Biochemist: The target is a pyridoxamine kinase/phosphomethylpyrimidine kinase domain-containing protein from Thermodesulfobacteriota, and the binder is a 68-residue miniprotein.

Target: MEEGGIVLSIAGFDPTGGAGVLLDTKIFSLFGLKGAGIPTTLTLQNTSEFQGWEAVNPEYLKRALELIFSDLPIKGVKIGMIGTSENAEIIGEFLKRERKKISWVVLDPVLKATLNYDLFSSSNFIKILKTKILPFCRYCYSKYL

Starting binder: MDDLLGLLFLIAMALARGDPDPEFIVFDDDDDDDDDDDDGRRYKISLKDLPPEYQEYIYEVVKFLRSL

Predicted starting complex, target first:
């Protein structure tokens, strides 16, 4: 644990553990970091099939972020799959409020599944990602931009 | 070092997913007084731009990730 800080994954829930918040928190541990996770989506998949995804309730996401930040000293945030424009806006509003308290925010938006399945709900999502979330990021995986 | 940890995490994940030479956009905070529409300091970075000790560490992490 460096400096008493915790790293938060805001990403999809992949039930196989091969991606998303489950994998992110395992990797945080490999780096010697204490990690937390808040899901944005629940995927319907196993290791060979991807059948879709379902966004978490926006009010749930908003309250979950508020609860975690009121309790834990979150110093790093990794943002992965988001899913909907509404949840992207919730994350953006959260970052607008809390960014100064966070040492780093990184973005790996994961816009496609293995079979080129879009992992977002509308064409406007990319615009919201670029205007509402990207301005708060320190590093972003460039493949999708 | 905290700042670099976020980048190392992204690099490890991209390599583990099979991108052999991933690039990342860096948003420099030196011009923090302006709006984000003209950041003034955007550049790309990859694993090869880091000191060798970080490169070696990332390859060990990726090796472990691929064994999962």
């Amino acid at each position: 644990m460096e400096e008493g800080g915790i790293v938060l994954s805001i990403a999809g829930f992949d039930p196989t553990g091969g991606a998303g918040v489950l994998l992110d928190t395992k990797i945080f541990s490999l780096f010697g970091l204490k990690g937390a996770g808040i899901p944005t989506t629940l995927t319907l998949q196993n290791t060979s099939e991807f059948q879709g995804w379902e966004a978490v309730n926006p009010e749930y996401l908003k309250r979950a972020l508020e609860l975690i930040f009121s309790d834990l000293p979150i110093k790093g945030v990794k943002i992965g799959m988001i899913g909907t424009s509404e949840n992207a806006e919730i994350i953006g509003e959260f970052l607008k409020r809390e960014r100064k308290k966070i040492s780093w925010v990184v973005l790996d938006p994961v816009l496609k599944a293995t079979l080129n399945y879009d992992l977002f709900s509308s064409s406007n999502f990319i615009k919201i990602l670029k205007t509402k979330i990207l301005p708060f990021c320190r590093y972003c995986y460039s493949k999708y931009l | 070092m905290d700042d670099l940890l976020g980048l190392l995490f992204l690099i490890a994940m991209a390599l583990a997913r099979g991108d052999p030479d991933p690039e990342f956009i860096v948003f420099d905070d030196d011009d923090d007084d302006d709006d984000d529409d003209d950041d003034g300091r955007r550049y790309k970075i990859s694993l090869k731009d880091l000191p060798p000790e970080y490169q070696e560490y990332i390859y060990e992490v990726v090796k472990f990730l691929r064994s999962l």

How does the binder sit?

Structural biologist: Its first helix sets Phe9 against the target's Asp24, Ile27, Phe28 and Lys78. Its strand pairs with the target's backbone from Arg138 to Ser142, and its second helix covers the target's Leu30 and Phe31. Every structure and outcome here comes from comparing predictions, not from measurement.

Biochemist: What does D36L do to the binder?

Structural biologist: Asp36 sits in a loop with no steady target contact. The mutation is predicted to be tolerated. Leucine finds no partner either, and the starting design remains the incumbent.

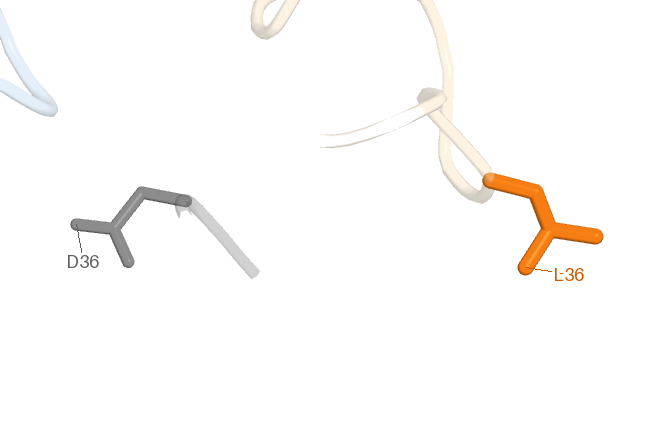
D36L with the old binder overlaid on the new pose, old side chain gray and new orange; target residues, blue in close-ups, are too distant to appear. The close-ups each come from a single predicted structure, whose polar contacts are dashed; the discussion ignores those that don't recur across predictions.

Biochemist: And M13Q+D21K+L68V?

Structural biologist: Met13, in the first helix, touches the target's Leu23 and Ile27; the two loop residues have no lasting contacts. The variant ranks about level and is not kept. Gln13 still reaches Ile27, suggesting this position accepts polarity.

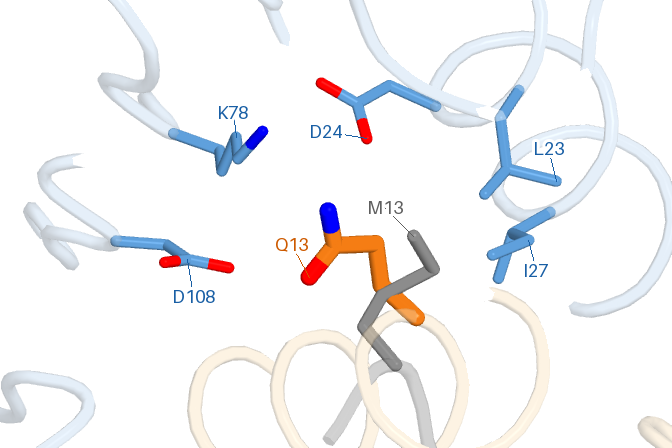
M13Q near the target's Leu23, Asp24 and Ile27.

Biochemist: What about I25T+F27Y+Y57E?

Structural biologist: On the strand, Ile25 pairs with the target's Cys140, and Phe27 lies against its Leu134, Cys137 and Arg138. In the second helix, Tyr57 touches target Phe31 and hydrogen-bonds to the Leu30 backbone. The predicted effect is neutral, so the incumbent stays. Thr25 adds hydrogen bonds to target Ser142, perhaps offsetting Tyr27's lost Cys137 contact and Glu57's lost hydrogen bond.

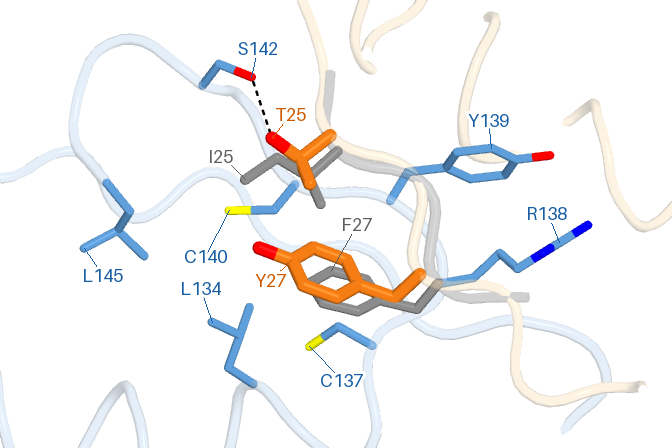
F27Y and I25T beside the target's Leu134, Arg138, Cys140 and Ser142.

Biochemist: How does E23D+F24R+D32M fare?

Structural biologist: Glu23 makes backbone bonds with target Ser142, Phe24 rests on target Cys140 and Tyr141, and Asp32 is free. The variant is strongly disfavored by the calculation, and no reliable binding mode emerges. A charge replacing the strand's hydrophobic ring is one plausible cause.

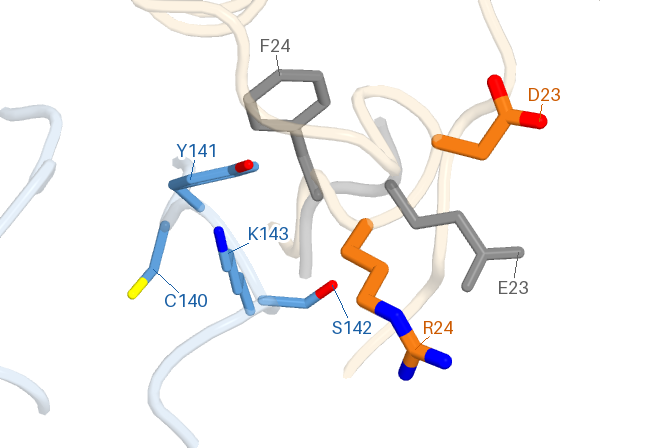
F24R and E23D overlaid on the earlier pose, near the target's Cys140, Tyr141 and Ser142.

Biochemist: And I25T alone?

Structural biologist: Besides pairing with Cys140, Ile25 leans on target Ser142. The ranking is essentially unchanged, as is the incumbent. Threonine, also beta-branched, preserves the pairing and hydrogen-bonds to Ser142 without evident benefit.

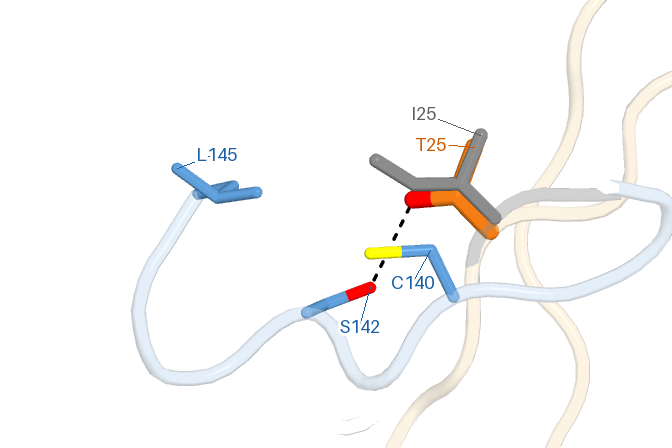
I25T with the target's Cys140, Ser142 and Leu145.

Biochemist: What happens with F9W?

Structural biologist: Phe9 occupies the site formed by target Asp24, Ile27, Phe28 and Lys78. The variant underperforms in silico. Tryptophan keeps those partners, but the binder's Asp2 and Asp3 lose bonds to target Trp104 and Tyr139, so the larger ring may displace the helix.

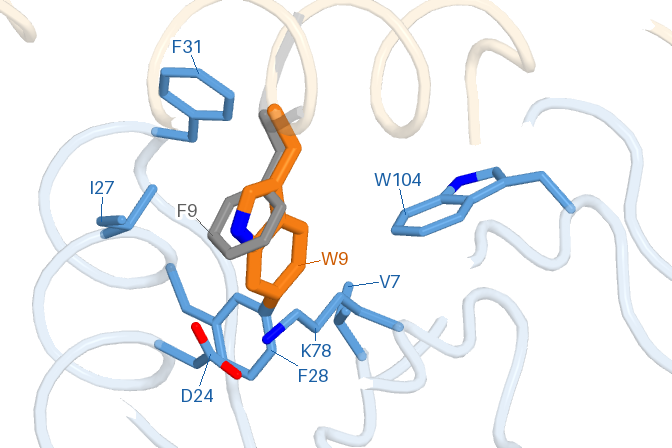
F9W among the target's Asp24, Ile27, Phe28 and Lys78.

Biochemist: What of L8I+F27Y+F64V?

Structural biologist: Leu8 touches target Phe31, Phe27 lies by Leu134 and Cys137, and Phe64 covers target Leu30. This ranks lower. Tyr27 again misses Cys137, and the binder's Phe9 leaves Asp24 and Lys78. Two beta-branched residues may strain the helices, though neither is isolated.

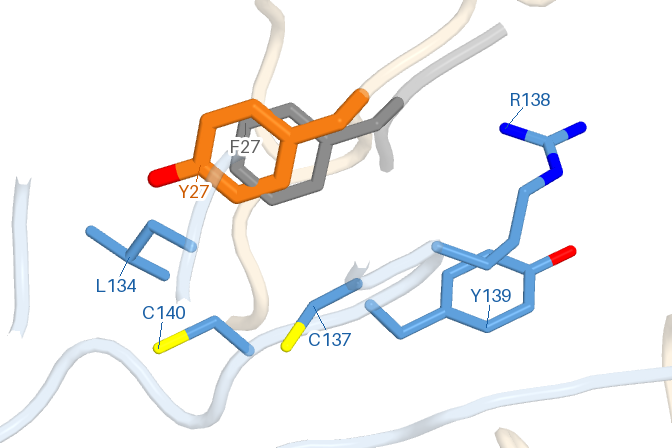
F27Y near the target's Leu134, Cys137 and Arg138.

Biochemist: And L10E+R17K+E23D?

Structural biologist: Leu10 contacts target Val106, Asp108, Tyr139 and Cys140. Along the same helix, Arg17 forms a salt bridge with Asp108, while Glu23 holds Ser142. The predicted effect is negative. Asp23 retains the backbone bonds, but Glu10 puts like charge beside Asp108 and Lys17 only grazes it, so electrostatics probably suffer.

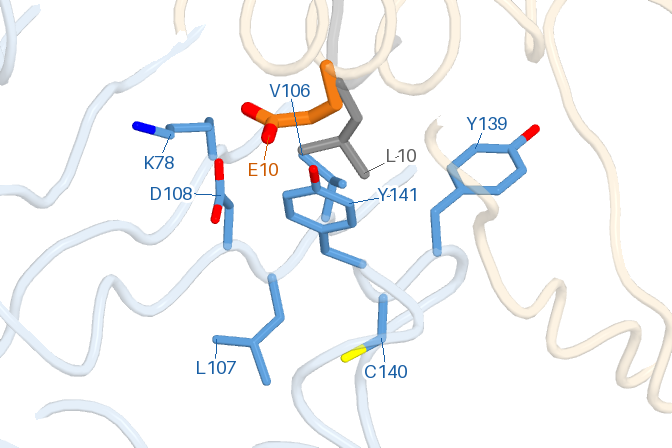
L10E near the target's Lys78, Val106 and Asp108.

Biochemist: How about D2A+L7F+Y57R?

Structural biologist: Asp2 has a backbone bond to target Trp104, Leu7 touches target Tyr139, and Tyr57 engages Leu30 and Phe31. The combination is predicted to be damaging. Phe7 and Arg57 keep their partners, but Ala2 loses its bond and Phe9 shifts toward Trp104. The responsible mutation is unclear.

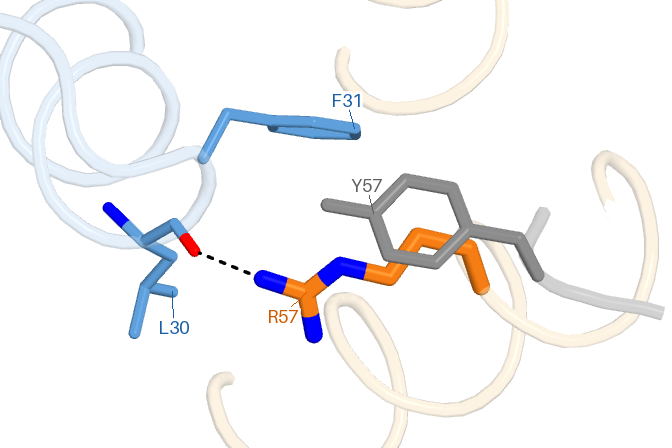
Y57R against the target's Leu30 and Phe31.

Biochemist: And D3L+F24W+D32E?

Structural biologist: Asp3 salt-bridges target Arg138 and hydrogen-bonds to Tyr139, Phe24 covers Cys140 and Tyr141, and Asp32 has no partner. The calculation disfavors this variant. Trp24 keeps its contacts, whereas Leu3 merely rests on Arg138; the missing polar bonds may contribute.

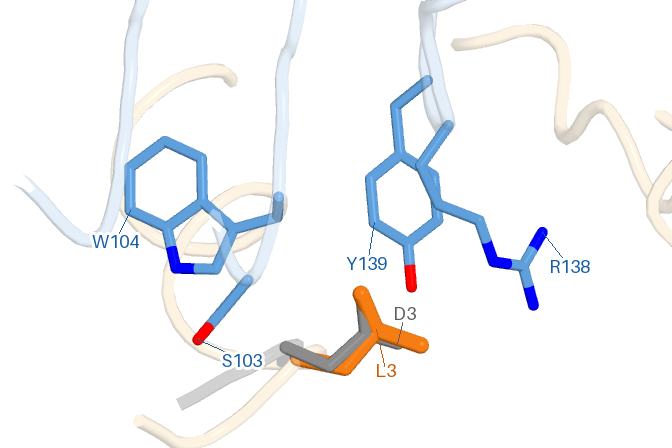
D3L beside the target's Arg138 and Tyr139.

Biochemist: What does L8I+F24N+I25V give?

Structural biologist: Leu8 meets target Phe31, while Phe24 and Ile25 hold the target's strand around Cys140. It ranks lower. Ile8 stays on Phe31, but Asn24 disengages and the backbone bonds to Cys140 and Ser142 disappear. The pairing may need a hydrophobic anchor at binder position 24.

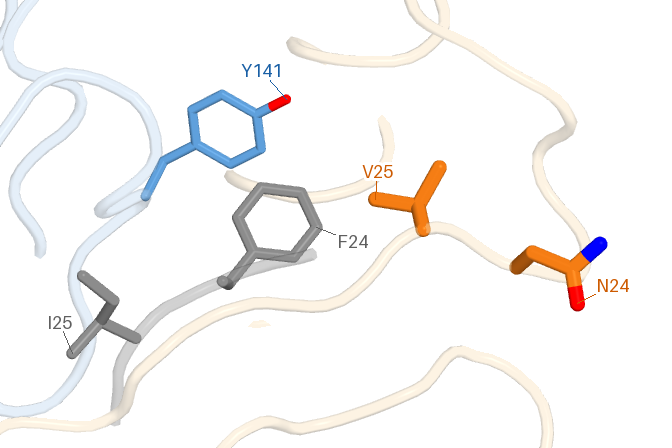
F24N and I25V near the target's Tyr141, with the old binder overlaid on the new pose.

Biochemist: And G6H+R17Y+P22E?

Structural biologist: Gly6 just brushes target Trp104 and Val106, Arg17 pairs with Asp108, and Pro22, in a loop, touches target Tyr141. The predicted effect is strongly negative, leaving no trustworthy pose. Crowding at position 6 or losing the salt bridge could each be involved.

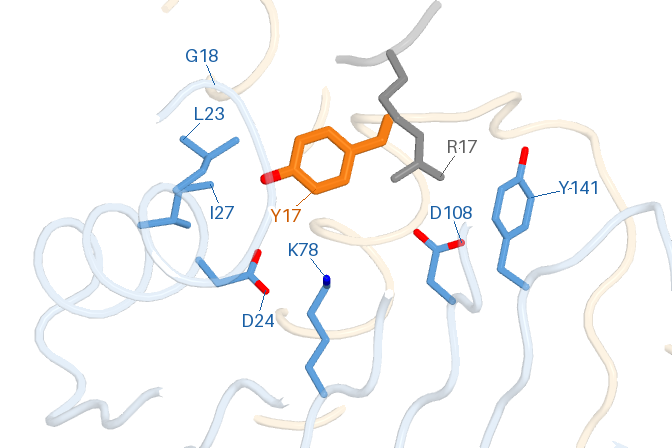
R17Y near the target's Leu23, Asp108 and Tyr141.

Biochemist: What about D32E by itself?

Structural biologist: Asp32 makes no lasting contact from its loop. The mutation is predicted to be tolerated, but is not adopted. Glutamate is equally unengaged, so it probably did not cause the D3L+F24W+D32E decline.

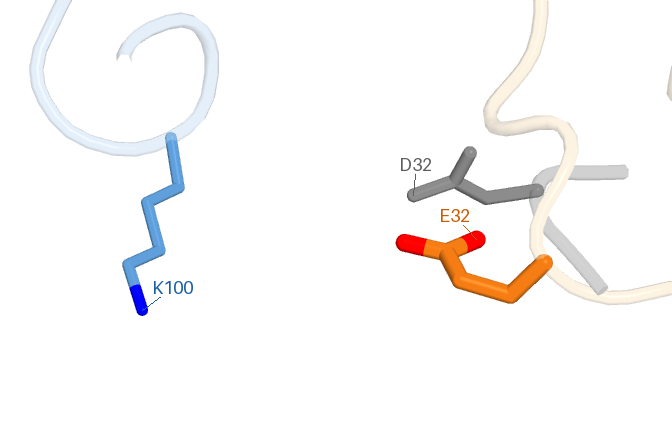
D32E with the target's Lys100.

Biochemist: And L7Y+F9Y+F24W?

Structural biologist: Leu7 touches target Tyr139, Phe9 sits against Ile27 and Phe28, and Phe24 lies on Cys140 and Tyr141. The variant underperforms badly in silico, with no dependable placement. Three enlarged side chains may overfill the interface.

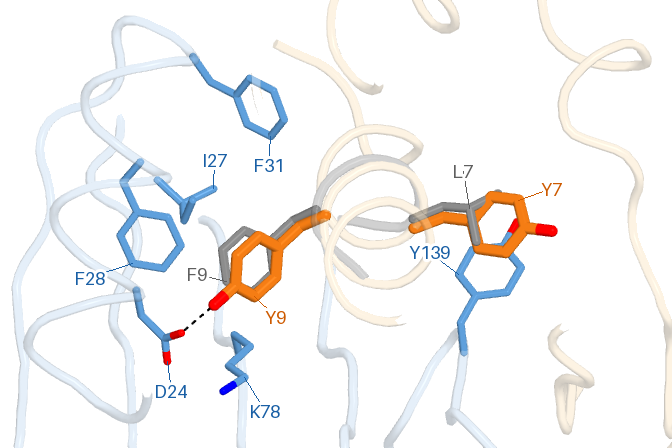
F9Y and L7Y near the target's Ile27, Phe28 and Tyr139.

Biochemist: How does L10A do?

Structural biologist: Leu10 reaches target Val106, Asp108, Tyr139 and Cys140. The mutation is predicted to be advantageous, and this variant becomes the incumbent. Alanine touches only Val106, while Phe9 gains target Leu33 and Trp104. A small, uncharged, helix-friendly residue may let the helix settle more comfortably.

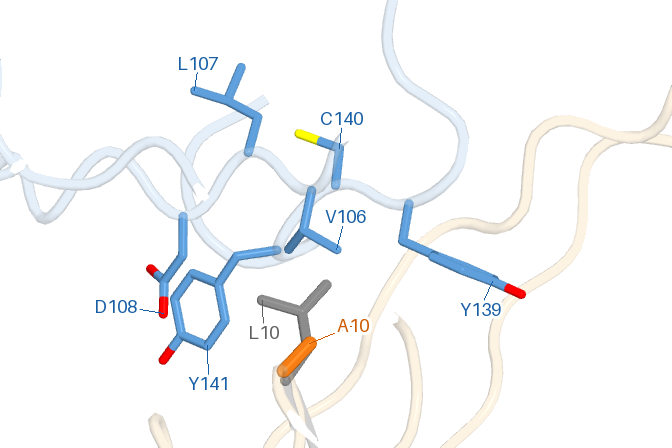
L10A near the target's Val106, Asp108 and Tyr139.

Biochemist: And D3P+I25T+K63A on that background?

Structural biologist: Asp3 now salt-bridges target Arg138 and makes a backbone bond to Tyr139. Ile25 pairs with Cys140, and Lys63, in the second helix, has no steady partner. The variant ranks higher and takes over as incumbent. Pro3 keeps the backbone bond and rests on Arg138, so that salt bridge is dispensable here; proline may stabilize the helix start. Thr25 bonds to Ser142, but was neutral alone earlier, and credit remains uncertain.

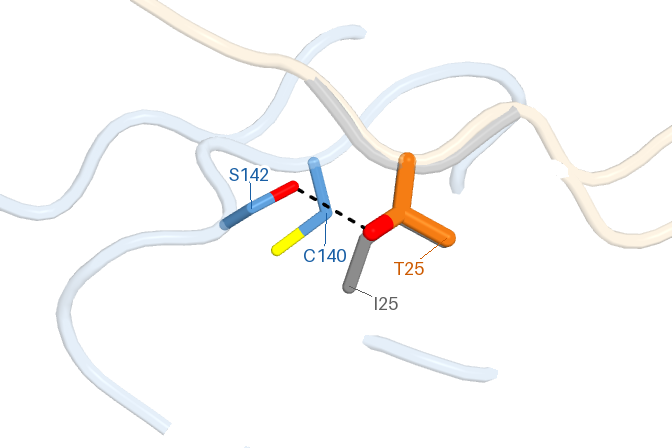
I25T beside the target's Cys140 and Ser142.

Biochemist: What about M13N+F24I+Y57E?

Structural biologist: In the incumbent, Met13 contacts target Asp24, Ile27, Phe28 and Lys78. Phe24 spans target Asp108 and Tyr139 to Tyr141, and Tyr57 engages Leu30 and Phe31. The variant outperforms the incumbent in silico and replaces it. Asn13 hydrogen-bonds to Asp24, and Phe9 returns to Asp24, Ile27 and Lys78, perhaps because methionine has vacated the space. Ile24 keeps Tyr139 and Tyr141, and Glu57 keeps Phe31. No single mutation can claim the gain.

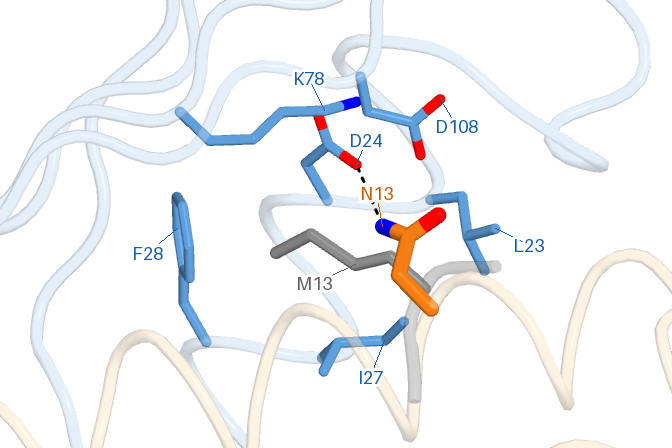
M13N among the target's Leu23, Asp24, Ile27 and Lys78.

Biochemist: Which design is best overall?

Structural biologist: That one, carrying D3P+L10A+M13N+F24I+I25T+Y57E+K63A. It ranks far above the start, with a confidently predicted interface.

Final binder: MDPLLGLLFAIANALARGDPDPEITVFDDDDDDDDDDDDGRRYKISLKDLPPEYQEEIYEVVAFLRSL

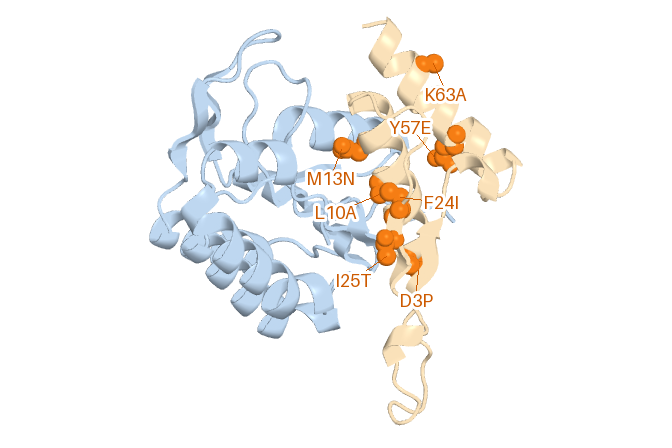
The final complex, target pale blue and binder pale orange, with side chains that differ from the start as orange spheres.

Biochemist: So what does this target want?

Structural biologist: The predictions favor a first helix with phenylalanine at 9 against target Ile27 and Phe28, a small residue at 10, and arginine at 17 for target Asp108. Asparagine at 13 suits target Asp24, and proline fits position 3, though both arrived in combinations.

They also favor backbone pairing with target Arg138 and Cys140, supported by hydrophobic side chains at binder positions 24, 26 and 27. The binder's Leu8, Val61, Phe64 and Leu65 cover the greasy patch of target Ile27, Leu30 and Phe31.

The calculations argue against larger rings at 9 and, less certainly, against negative charge at 10 or polar residues at 24. Changes at loop positions 32 and 36 appear to offer little.